Engineer: The target is a WGR domain-containing protein from Okeania, and the binder is a nanobody, numbered sequentially along its chain rather than by an antibody scheme.

Target sequence: MEEKNEVMSIKKASLRYQDEKSDKVYEVEIVYHGWNKYQVNFSYGRTGRKLKSDTKTKTPVSLNEAETIFDELVNYKQKRGYNISDFQHIYYEYLLEISLPERQKIIN

Starting design: QLQLVESGGGLVQAGGSLRLSCTASGSADFMGWFRQGPGKEREFVAVINLNRGITYYVDSVKGRFTISRDNAKNTLYLQMNSLKSEDTAVYYCAAQRYRNPGQTYWGKGTRVTVSS

In silico complex, binder last:
């Protein structure tokens, strides 16, 4: 399940907040669902514990919109003292390839 | 290569139901249904992310159409309920693989006609 989900994830950031009283994580990812449909999901909780998960996108959004939401979430958490602990930009060339489906429709 | 074969189209009265099937010759990461009505461009109907089980629909079919799959048979379904005349179209099965996102595999289509 973890490896299967990572295949579909195109961008993922893990952030950590740690002080004398708290040790928390925040994870955000962009997931591709085919044909220019993207989902922005996040997970949070205490480090080492089971995380709660939710989505910012009840309906799918475009890549540009997904990246905007992703960046806003990361930026907001950084302003609140979280630091990026891991960042994966898994399929950059995949993003460049998505623009070609419009040409495939015309040829067909 | 990936081949897709649709079936289940036909003539049905408004308010009726049909179930479309699409059998794939191999694996895919995303599958979906598109349709082309008379004089129109092909439009998105529904998609399923086969690895995550997540589905999305065009607004005009939400609550009436259900996309699903049979994992063991590499078969995709579209259950169409409460059919309307505007649903009249050739329905195409489509597939896409994550490792080759610029390539959409299309079936030949199956015709659905909704009569009043």
């Amino acid at each position: 399940m973890e490896e299967k989900n990572e295949v579909m994830s195109i961008k993922k950031a893990s952030l950590r907040y740690q002080d004398e009283k708290s040790d928390k994580v925040y994870e955000v990812e962009i997931v591709y669902h085919g044909w220019n449909k993207y989902q922005v999901n996040f997970s949070y909780g205490r480090t080492g514990r089971k995380l709660k998960s939710d989505t910012k996108t009840k309906t799918p959004v475009s890549l540009n919109e997904a990246e905007t939401i992703f960046d806003e979430l990361v930026n907001y958490k950084q302003k609140r003292g979280y630091n990026i602990s891991d960042f994966q930009h898994i399929y950059y060339e995949y993003l460049l390839e998505i623009s070609l489906p419009e040409r495939q429709k015309i040829i067909n | 290569q990936l081949q897709l074969v649709e079936s289940g189209g036909g003539l049905v009265q408004a308010g009726g139901s049909l179930r479309l099937s699409c059998t794939a010759s191999g694996s895919a990461d995303f599958m979906g249904w598109f349709r082309q009505g008379p004089g129109k461009e092909r439009e998105f109907v529904a998609v399923i992310n086969l690895n995550r089980g997540i589905t999305y629909y065009v607004d005009s079919v939400k609550g009436r159409f259900t996309i699903s799959r049979d994992n063991a048979k590499n078969t995709l379904y579209l259950q169409m309920n409460s059919l309307k005349s505007e649903d009249t179209a050739v329905y195409y099965c489509a597939a896409q693989r994550y490792r080759n996102p610029g390539q959409t595999y299309w079936g030949k289509g199956t015709r659905v006609t909704v009569s009043s």

How does this design sit on the target?

Analyst: The structures and binding effects here are all predictions, and none of these binders has been made or tested. The nanobody sits over a target strand running through Tyr32, His33 and Gly34 into a loop at Trp35. Binder Phe30 lies along that stretch, and binder Phe34, Val47, Ala94, Gln96 and Thr104 surround the tryptophan. Binder Asn49, Ile54 and Tyr56 gather at target His33, while binder Arg52, Tyr98 and Pro101 reach neighbouring parts of the surface.

Engineer: Does F30D improve complementarity at the interface?

Analyst: No, predicted binding worsens sharply. Binder Phe30 rests against target Met8, Tyr32, His33, Gly34 and Trp35, and with aspartate there is no reliable bound arrangement. A short, charged side chain is probably a poor substitute for a ring on this largely nonpolar patch.

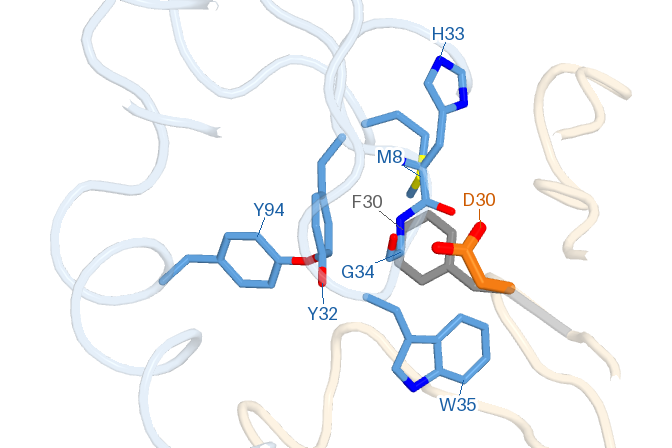
F30D overlaid on the earlier pose, with the old side chain gray, the new one orange, and target residues including Met8, Tyr32 and Trp35 blue. The close-ups each come from a single predicted structure, whose polar contacts are dashed; the text counts only contacts that most of the models share.

Engineer: Verdict on F30V?

Analyst: Strongly detrimental, by prediction. Valine keeps the position hydrophobic, yet the binder again cannot be placed with confidence. It is presumably too small to span the target from Met8 to Trp35 as phenylalanine does.

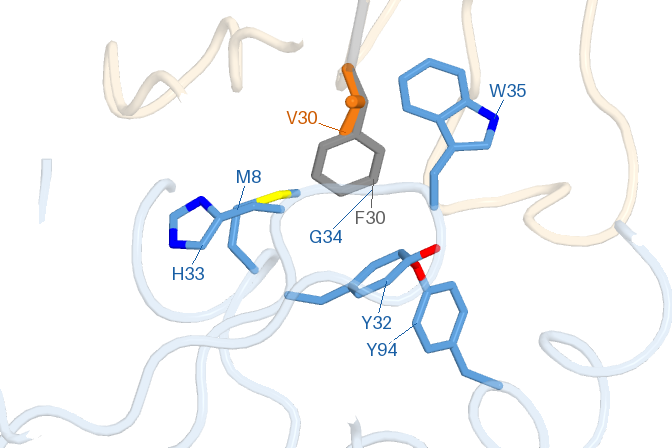
F30V overlaid on the earlier pose, beside target Met8, Tyr32, His33 and Trp35.

Engineer: What is the expected binding outcome of Y56E relative to the running best?

Analyst: Likely much impaired. Binder Tyr56 leans on target His33 and Pro60, and the glutamate variant has no dependable pose. An aromatic face suits those two rings, and a flexible carboxylate probably cannot replace it.

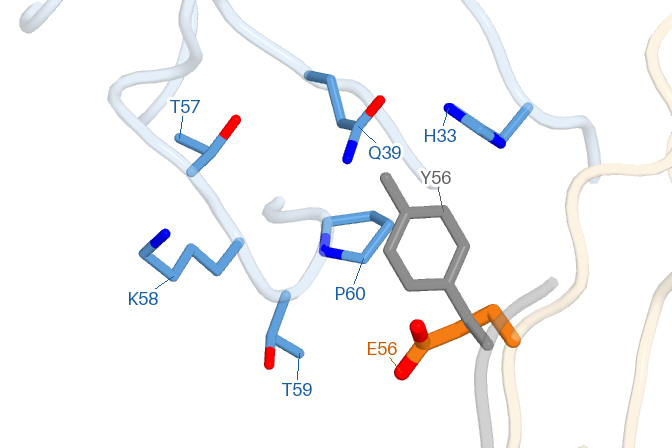
Y56E with target His33, Gln39, Thr59 and Pro60.

Engineer: Does R52Y weaken the interaction between binder and target?

Analyst: Yes, it is predicted to weaken it. Binder Arg52 forms a salt bridge with target Glu29, hydrogen-bonds to the backbone of Asn5, and touches Met8 and Val31. The variant's placement is uncertain, but tyrosine lacks the charge for that salt bridge, which may explain the loss.

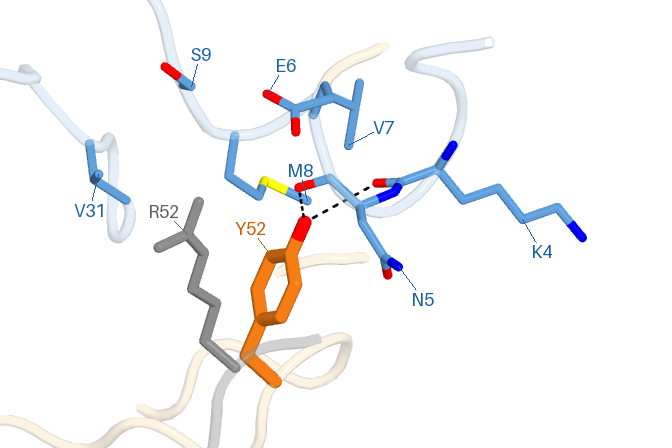
R52Y with target Asn5, Met8 and Val31.

Engineer: Does V47Y give a better fit to the target?

Analyst: No, modelled binding is far worse. Binder Val47 tucks against target Trp35 and Lys37, and no convincing complex emerges with tyrosine. The large ring probably crowds that space.

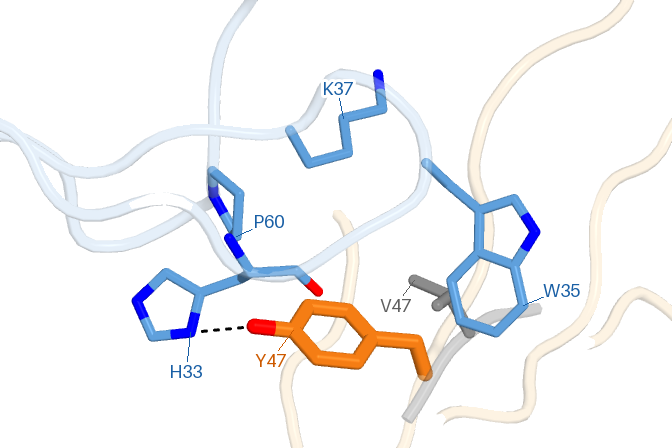
V47Y with target His33, Trp35, Lys37 and Pro60.

Engineer: And the verdict on V47I?

Analyst: Neutral in the prediction. Isoleucine keeps valine's contacts with target Trp35 and Lys37 and also reaches His33. There seems to be room for one more carbon but little reward for it, so valine stays.

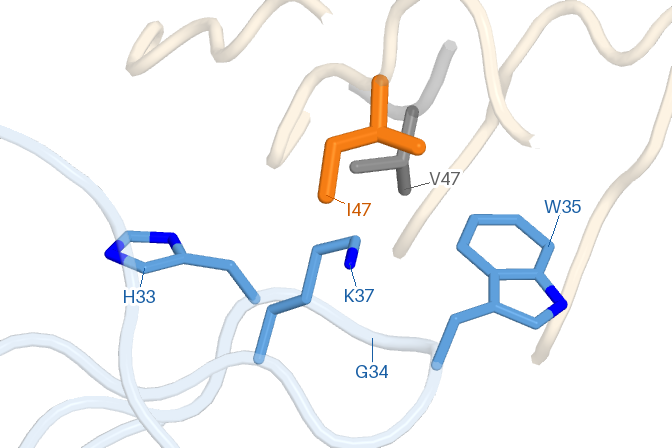
V47I with target His33, Gly34, Trp35 and Lys37.

Engineer: How is F30I expected to compare with the running best?

Analyst: Likely impaired, though less severely than with valine or aspartate. No trustworthy pose shows what becomes of the ring's contacts along the target strand. The series suggests that hydrophobic bulk makes up some of the loss, while a broad, flat ring fits better still.

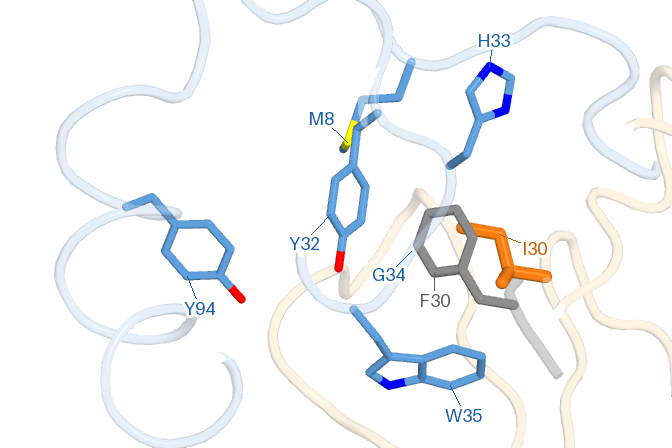
F30I with target Met8, Tyr32, Gly34 and Trp35.

Engineer: Does Q96R weaken the interaction?

Analyst: Yes, the computed interaction is much weaker. Binder Gln96 hydrogen-bonds to target Tyr32 and to the backbone of Trp35, and also lies against that tryptophan. Arginine leaves the pose unresolved. It is longer, charged and unable to accept hydrogen bonds through its side chain, so it probably cannot reproduce the amide's fit.

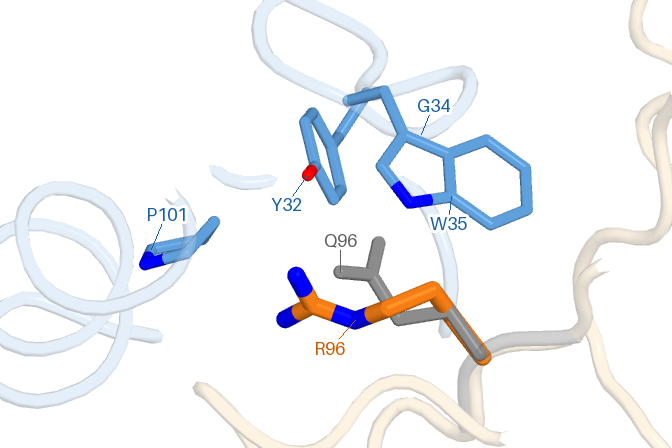
Q96R overlaid on the earlier pose, beside target Tyr32, Gly34 and Trp35.

Engineer: Does N51I improve complementarity?

Analyst: No, predicted binding is about unchanged. Binder Asn51 touches target Met8, and isoleucine adds Met1, Lys4 and Asn5. Target Lys4 also gains a salt bridge with binder Asp29 and a contact with binder Tyr98. These additions involve the start of the target chain, which may be too mobile to offer much. The starting design remains the running best.

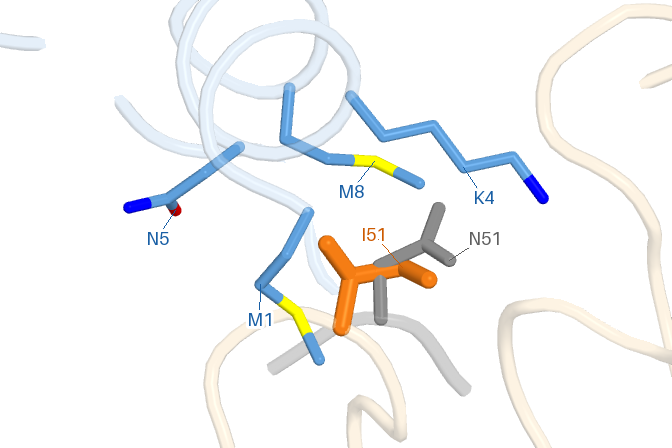
N51I with target Met1, Lys4, Asn5 and Met8.

Engineer: Verdict on P101I?

Analyst: Beneficial for predicted binding. Binder Pro101 touches target Tyr94 and Glu97, whereas isoleucine meets Tyr32, Leu95 and Ile98. Those more hydrophobic partners plausibly suit a branched aliphatic side chain, and removing proline may also let the binder loop adjust. P101I is carried forward.

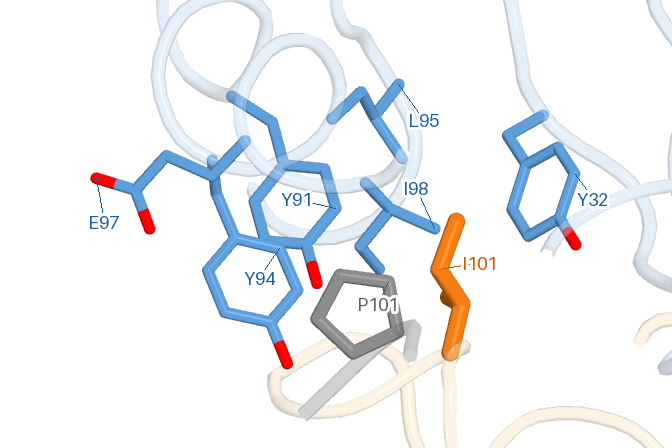
P101I with target Tyr32, Tyr94, Leu95, Glu97 and Ile98.

Engineer: What is expected from R52Y on this new running best?

Analyst: Binding is likely impaired here too. Tyrosine touches only target Met8, giving up arginine's salt bridge to Glu29, its hydrogen bond to the Asn5 backbone and its contact with Val31. That supports the idea that this site needs charge and reach, and binder Arg52 stays.

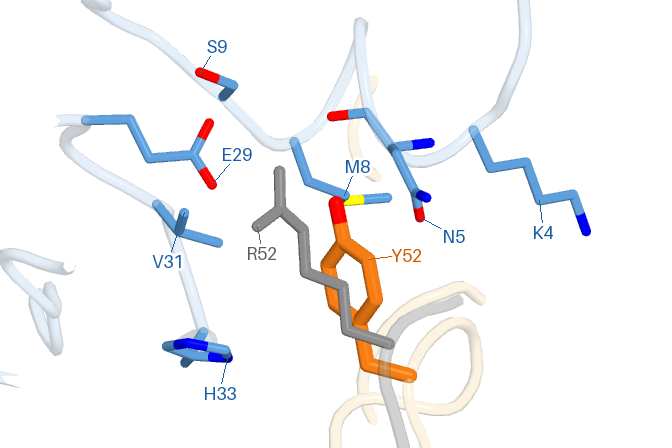
R52Y with target Asn5, Met8, Glu29 and Val31.

Engineer: Does I54W weaken the interaction?

Analyst: No, the modelled interaction tightens. Binder Ile54 touches only target His33, while tryptophan covers His33, Gln39 and Pro60 and hydrogen-bonds to Gln39. Elsewhere, binder Tyr56 trades target His33 for Lys37, and binder Ile101 loses target Leu95 and Ile98. The indole's broad face and NH donor apparently outweigh those losses. The running best now carries I54W+P101I.

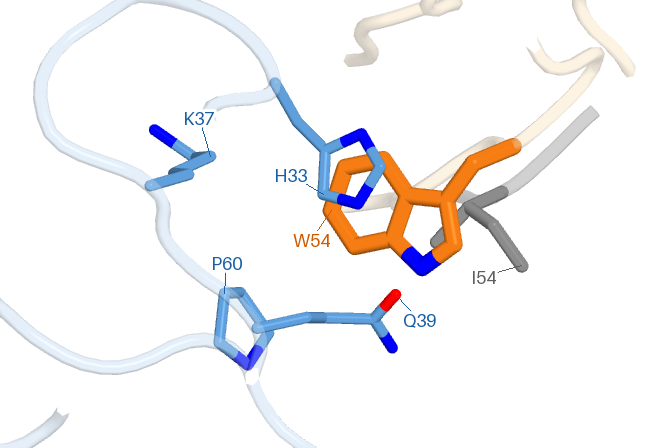
I54W with target His33, Lys37, Gln39 and Pro60.

Engineer: Does N49D improve the fit at the interface?

Analyst: No, computed binding worsens. Binder Asn49 sits against target His33 and hydrogen-bonds to both it and the backbone of Tyr32. Aspartate keeps only the His33 bond, probably because it lacks the amide's NH donor. The pose shifts, with binder Phe30 losing target Met8 and binder Trp54 picking up target Lys37. Asparagine is retained.

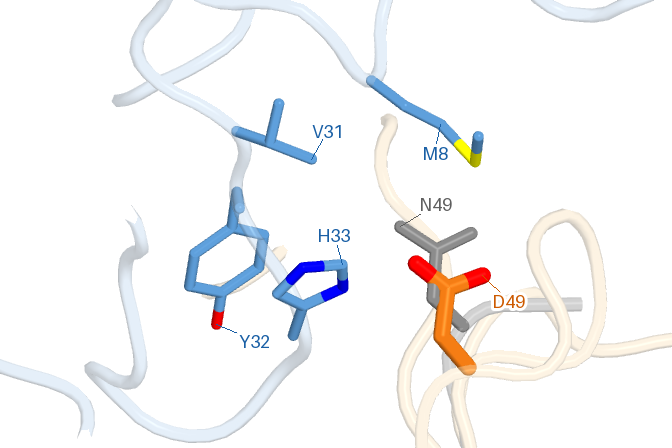
N49D with target Met8, Val31, Tyr32 and His33.

Engineer: What is the verdict on I101F?

Analyst: Predicted to be neutral. In the running best, binder Ile101 touches target Tyr32 and Glu93. Phenylalanine keeps Tyr32 and exchanges Glu93 for Tyr94 and Ile106. The site appears to accept either hydrophobic shape, and isoleucine stays.

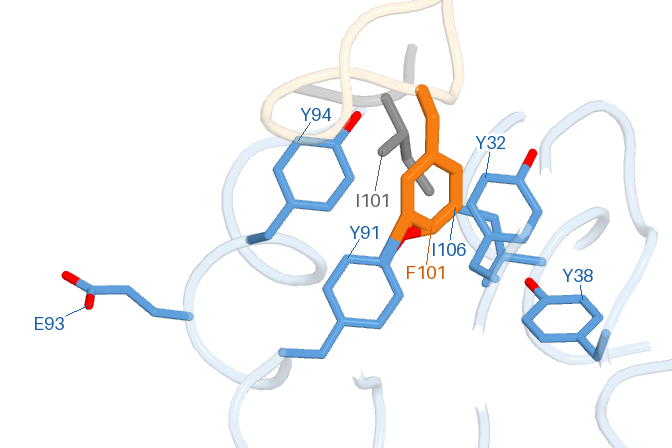
I101F with target Tyr32, Glu93, Tyr94 and Ile106.

Engineer: Give the expected outcome of L50Y+W54T relative to the running best.

Analyst: Likely far weaker binding, so neither mutation is kept. Binder position 50 makes no consistent target contact with either side chain. Threonine at 54 hydrogen-bonds to target His33 but gives up tryptophan's packing and its bond to Gln39. The binder moves, and its Tyr56 leaves target Lys37 for His33 and Gln39, hydrogen-bonding to the latter. Losing the indole is a plausible cause, but this trial cannot separate the two mutations.

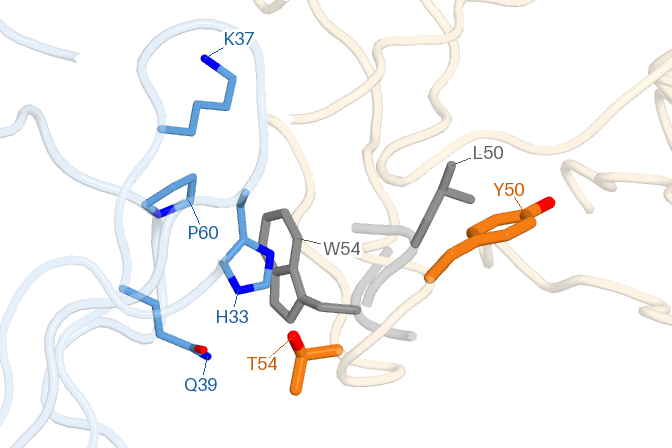
L50Y+W54T with target His33, Lys37, Gln39 and Pro60.

Engineer: Does D29I weaken the interaction?

Analyst: Yes, the predicted weakening is large. Binder Asp29 only grazes target Met8, and isoleucine merely brushes Glu3, Lys4 and Glu6, so the local contacts do not explain it. The pose changes and binder Gln96 loses its hydrogen bond to the target Trp35 backbone, suggesting an indirect effect, perhaps through the shape of the binder loop.

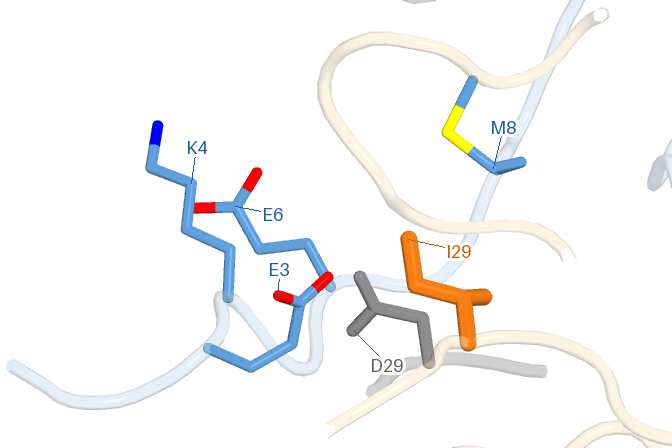
D29I with target Glu3, Lys4, Glu6 and Met8.

Engineer: Does Y98N improve complementarity with the target?

Analyst: No, binding is expected to be far worse. Binder Tyr98 lies against target Val7 and Met8, and the asparagine variant has no well-defined placement. A small polar amide probably offers too little to those nonpolar side chains.

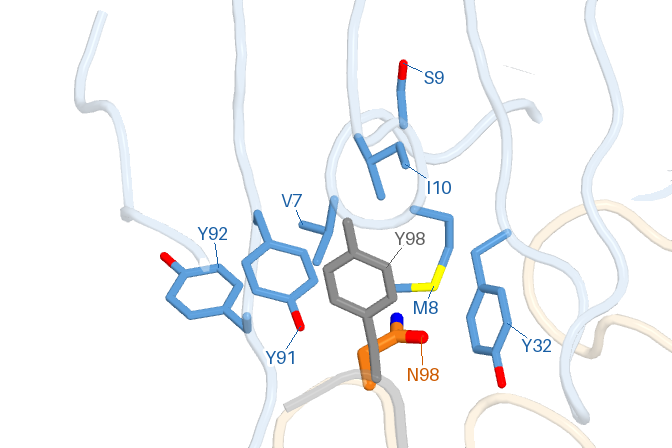
Y98N overlaid on the earlier pose, beside target Val7, Met8, Ile10 and Tyr32.

Engineer: Verdict on Y98L?

Analyst: Neutral, as modelled. Leucine keeps target Met8 and loses Val7. It is close to asparagine in size yet fares much better, which suggests that nonpolar surface matters here and tyrosine's hydroxyl is dispensable. The running best is unchanged.

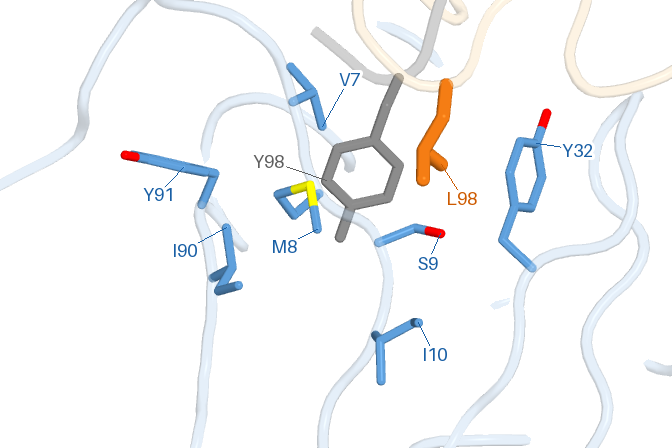
Y98L with target Val7, Met8, Ile10 and Ile90.

Engineer: How is G53M+Y98F expected to compare with the running best?

Analyst: Binding is likely improved, and both mutations are carried forward. Binder position 53 has no lasting target contact as glycine or methionine. The pose shifts, and where binder Tyr98 touches target Val7 and Met8, phenylalanine nestles among Met8, Ile10, Tyr32, Ile90 and Leu95. Binder Ile101 also regains target Leu95. Dropping the hydroxyl may let the ring enter this hydrophobic pocket, but replacing glycine could reshape its own loop, so neither mutation can be credited alone.

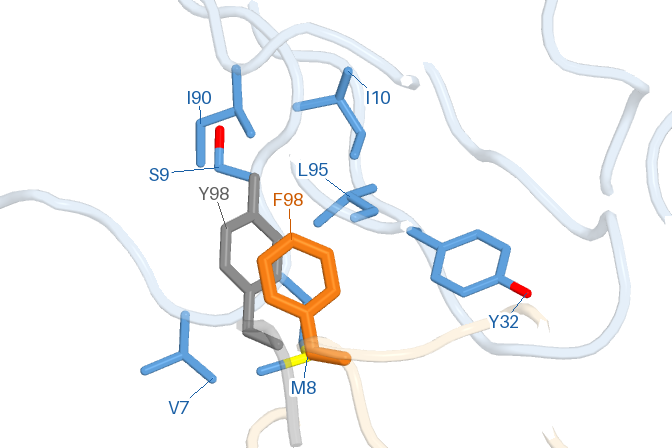
Y98F with target Met8, Ile10, Tyr32, Ile90 and Leu95.

Engineer: Which design is best overall?

Analyst: The one carrying G53M+I54W+Y98F+P101I. Its predicted binding is far better than that of the starting design, and its interface is modelled with confidence.

Final design: QLQLVESGGGLVQAGGSLRLSCTASGSADFMGWFRQGPGKEREFVAVINLNRMWTYYVDSVKGRFTISRDNAKNTLYLQMNSLKSEDTAVYYCAAQRFRNIGQTYWGKGTRVTVSS

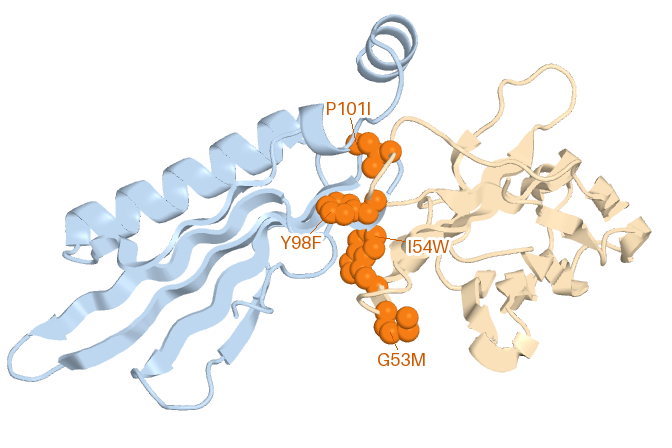
The whole final complex, with the target pale blue, the binder pale orange, and side chains that differ from the start as orange spheres.

Engineer: What does this target want from a binder?

Analyst: The predictions favor hydrophobic cover around target Tyr32 through Trp35, held by a few precise polar contacts. On the binder, that means phenylalanine at 30 along the strand, and a compact valine or isoleucine at 47 beside target Trp35. They also favor aromatic side chains at binder 54 and 56 near target Pro60, with tryptophan at 54 bonding to target Gln39. Binder 98 and 101 suit sizeable hydrophobic residues: phenylalanine at 98, seen only together with methionine at 53, and isoleucine or phenylalanine at 101.

For the polar contacts, the predictions favor the amides of binder Asn49 and Gln96, which bond to the target backbone, and binder Arg52 opposite target Glu29. They also favor keeping binder Asp29, despite its limited contact.

They argue against losing the ring at binder 30, putting an acid at 49 or 56, placing tyrosine at 47 or 52, and using arginine at 96 or a small polar residue at 98. Extra contacts alone, such as those from isoleucine at binder 51 to the start of the target chain, need not improve predicted binding.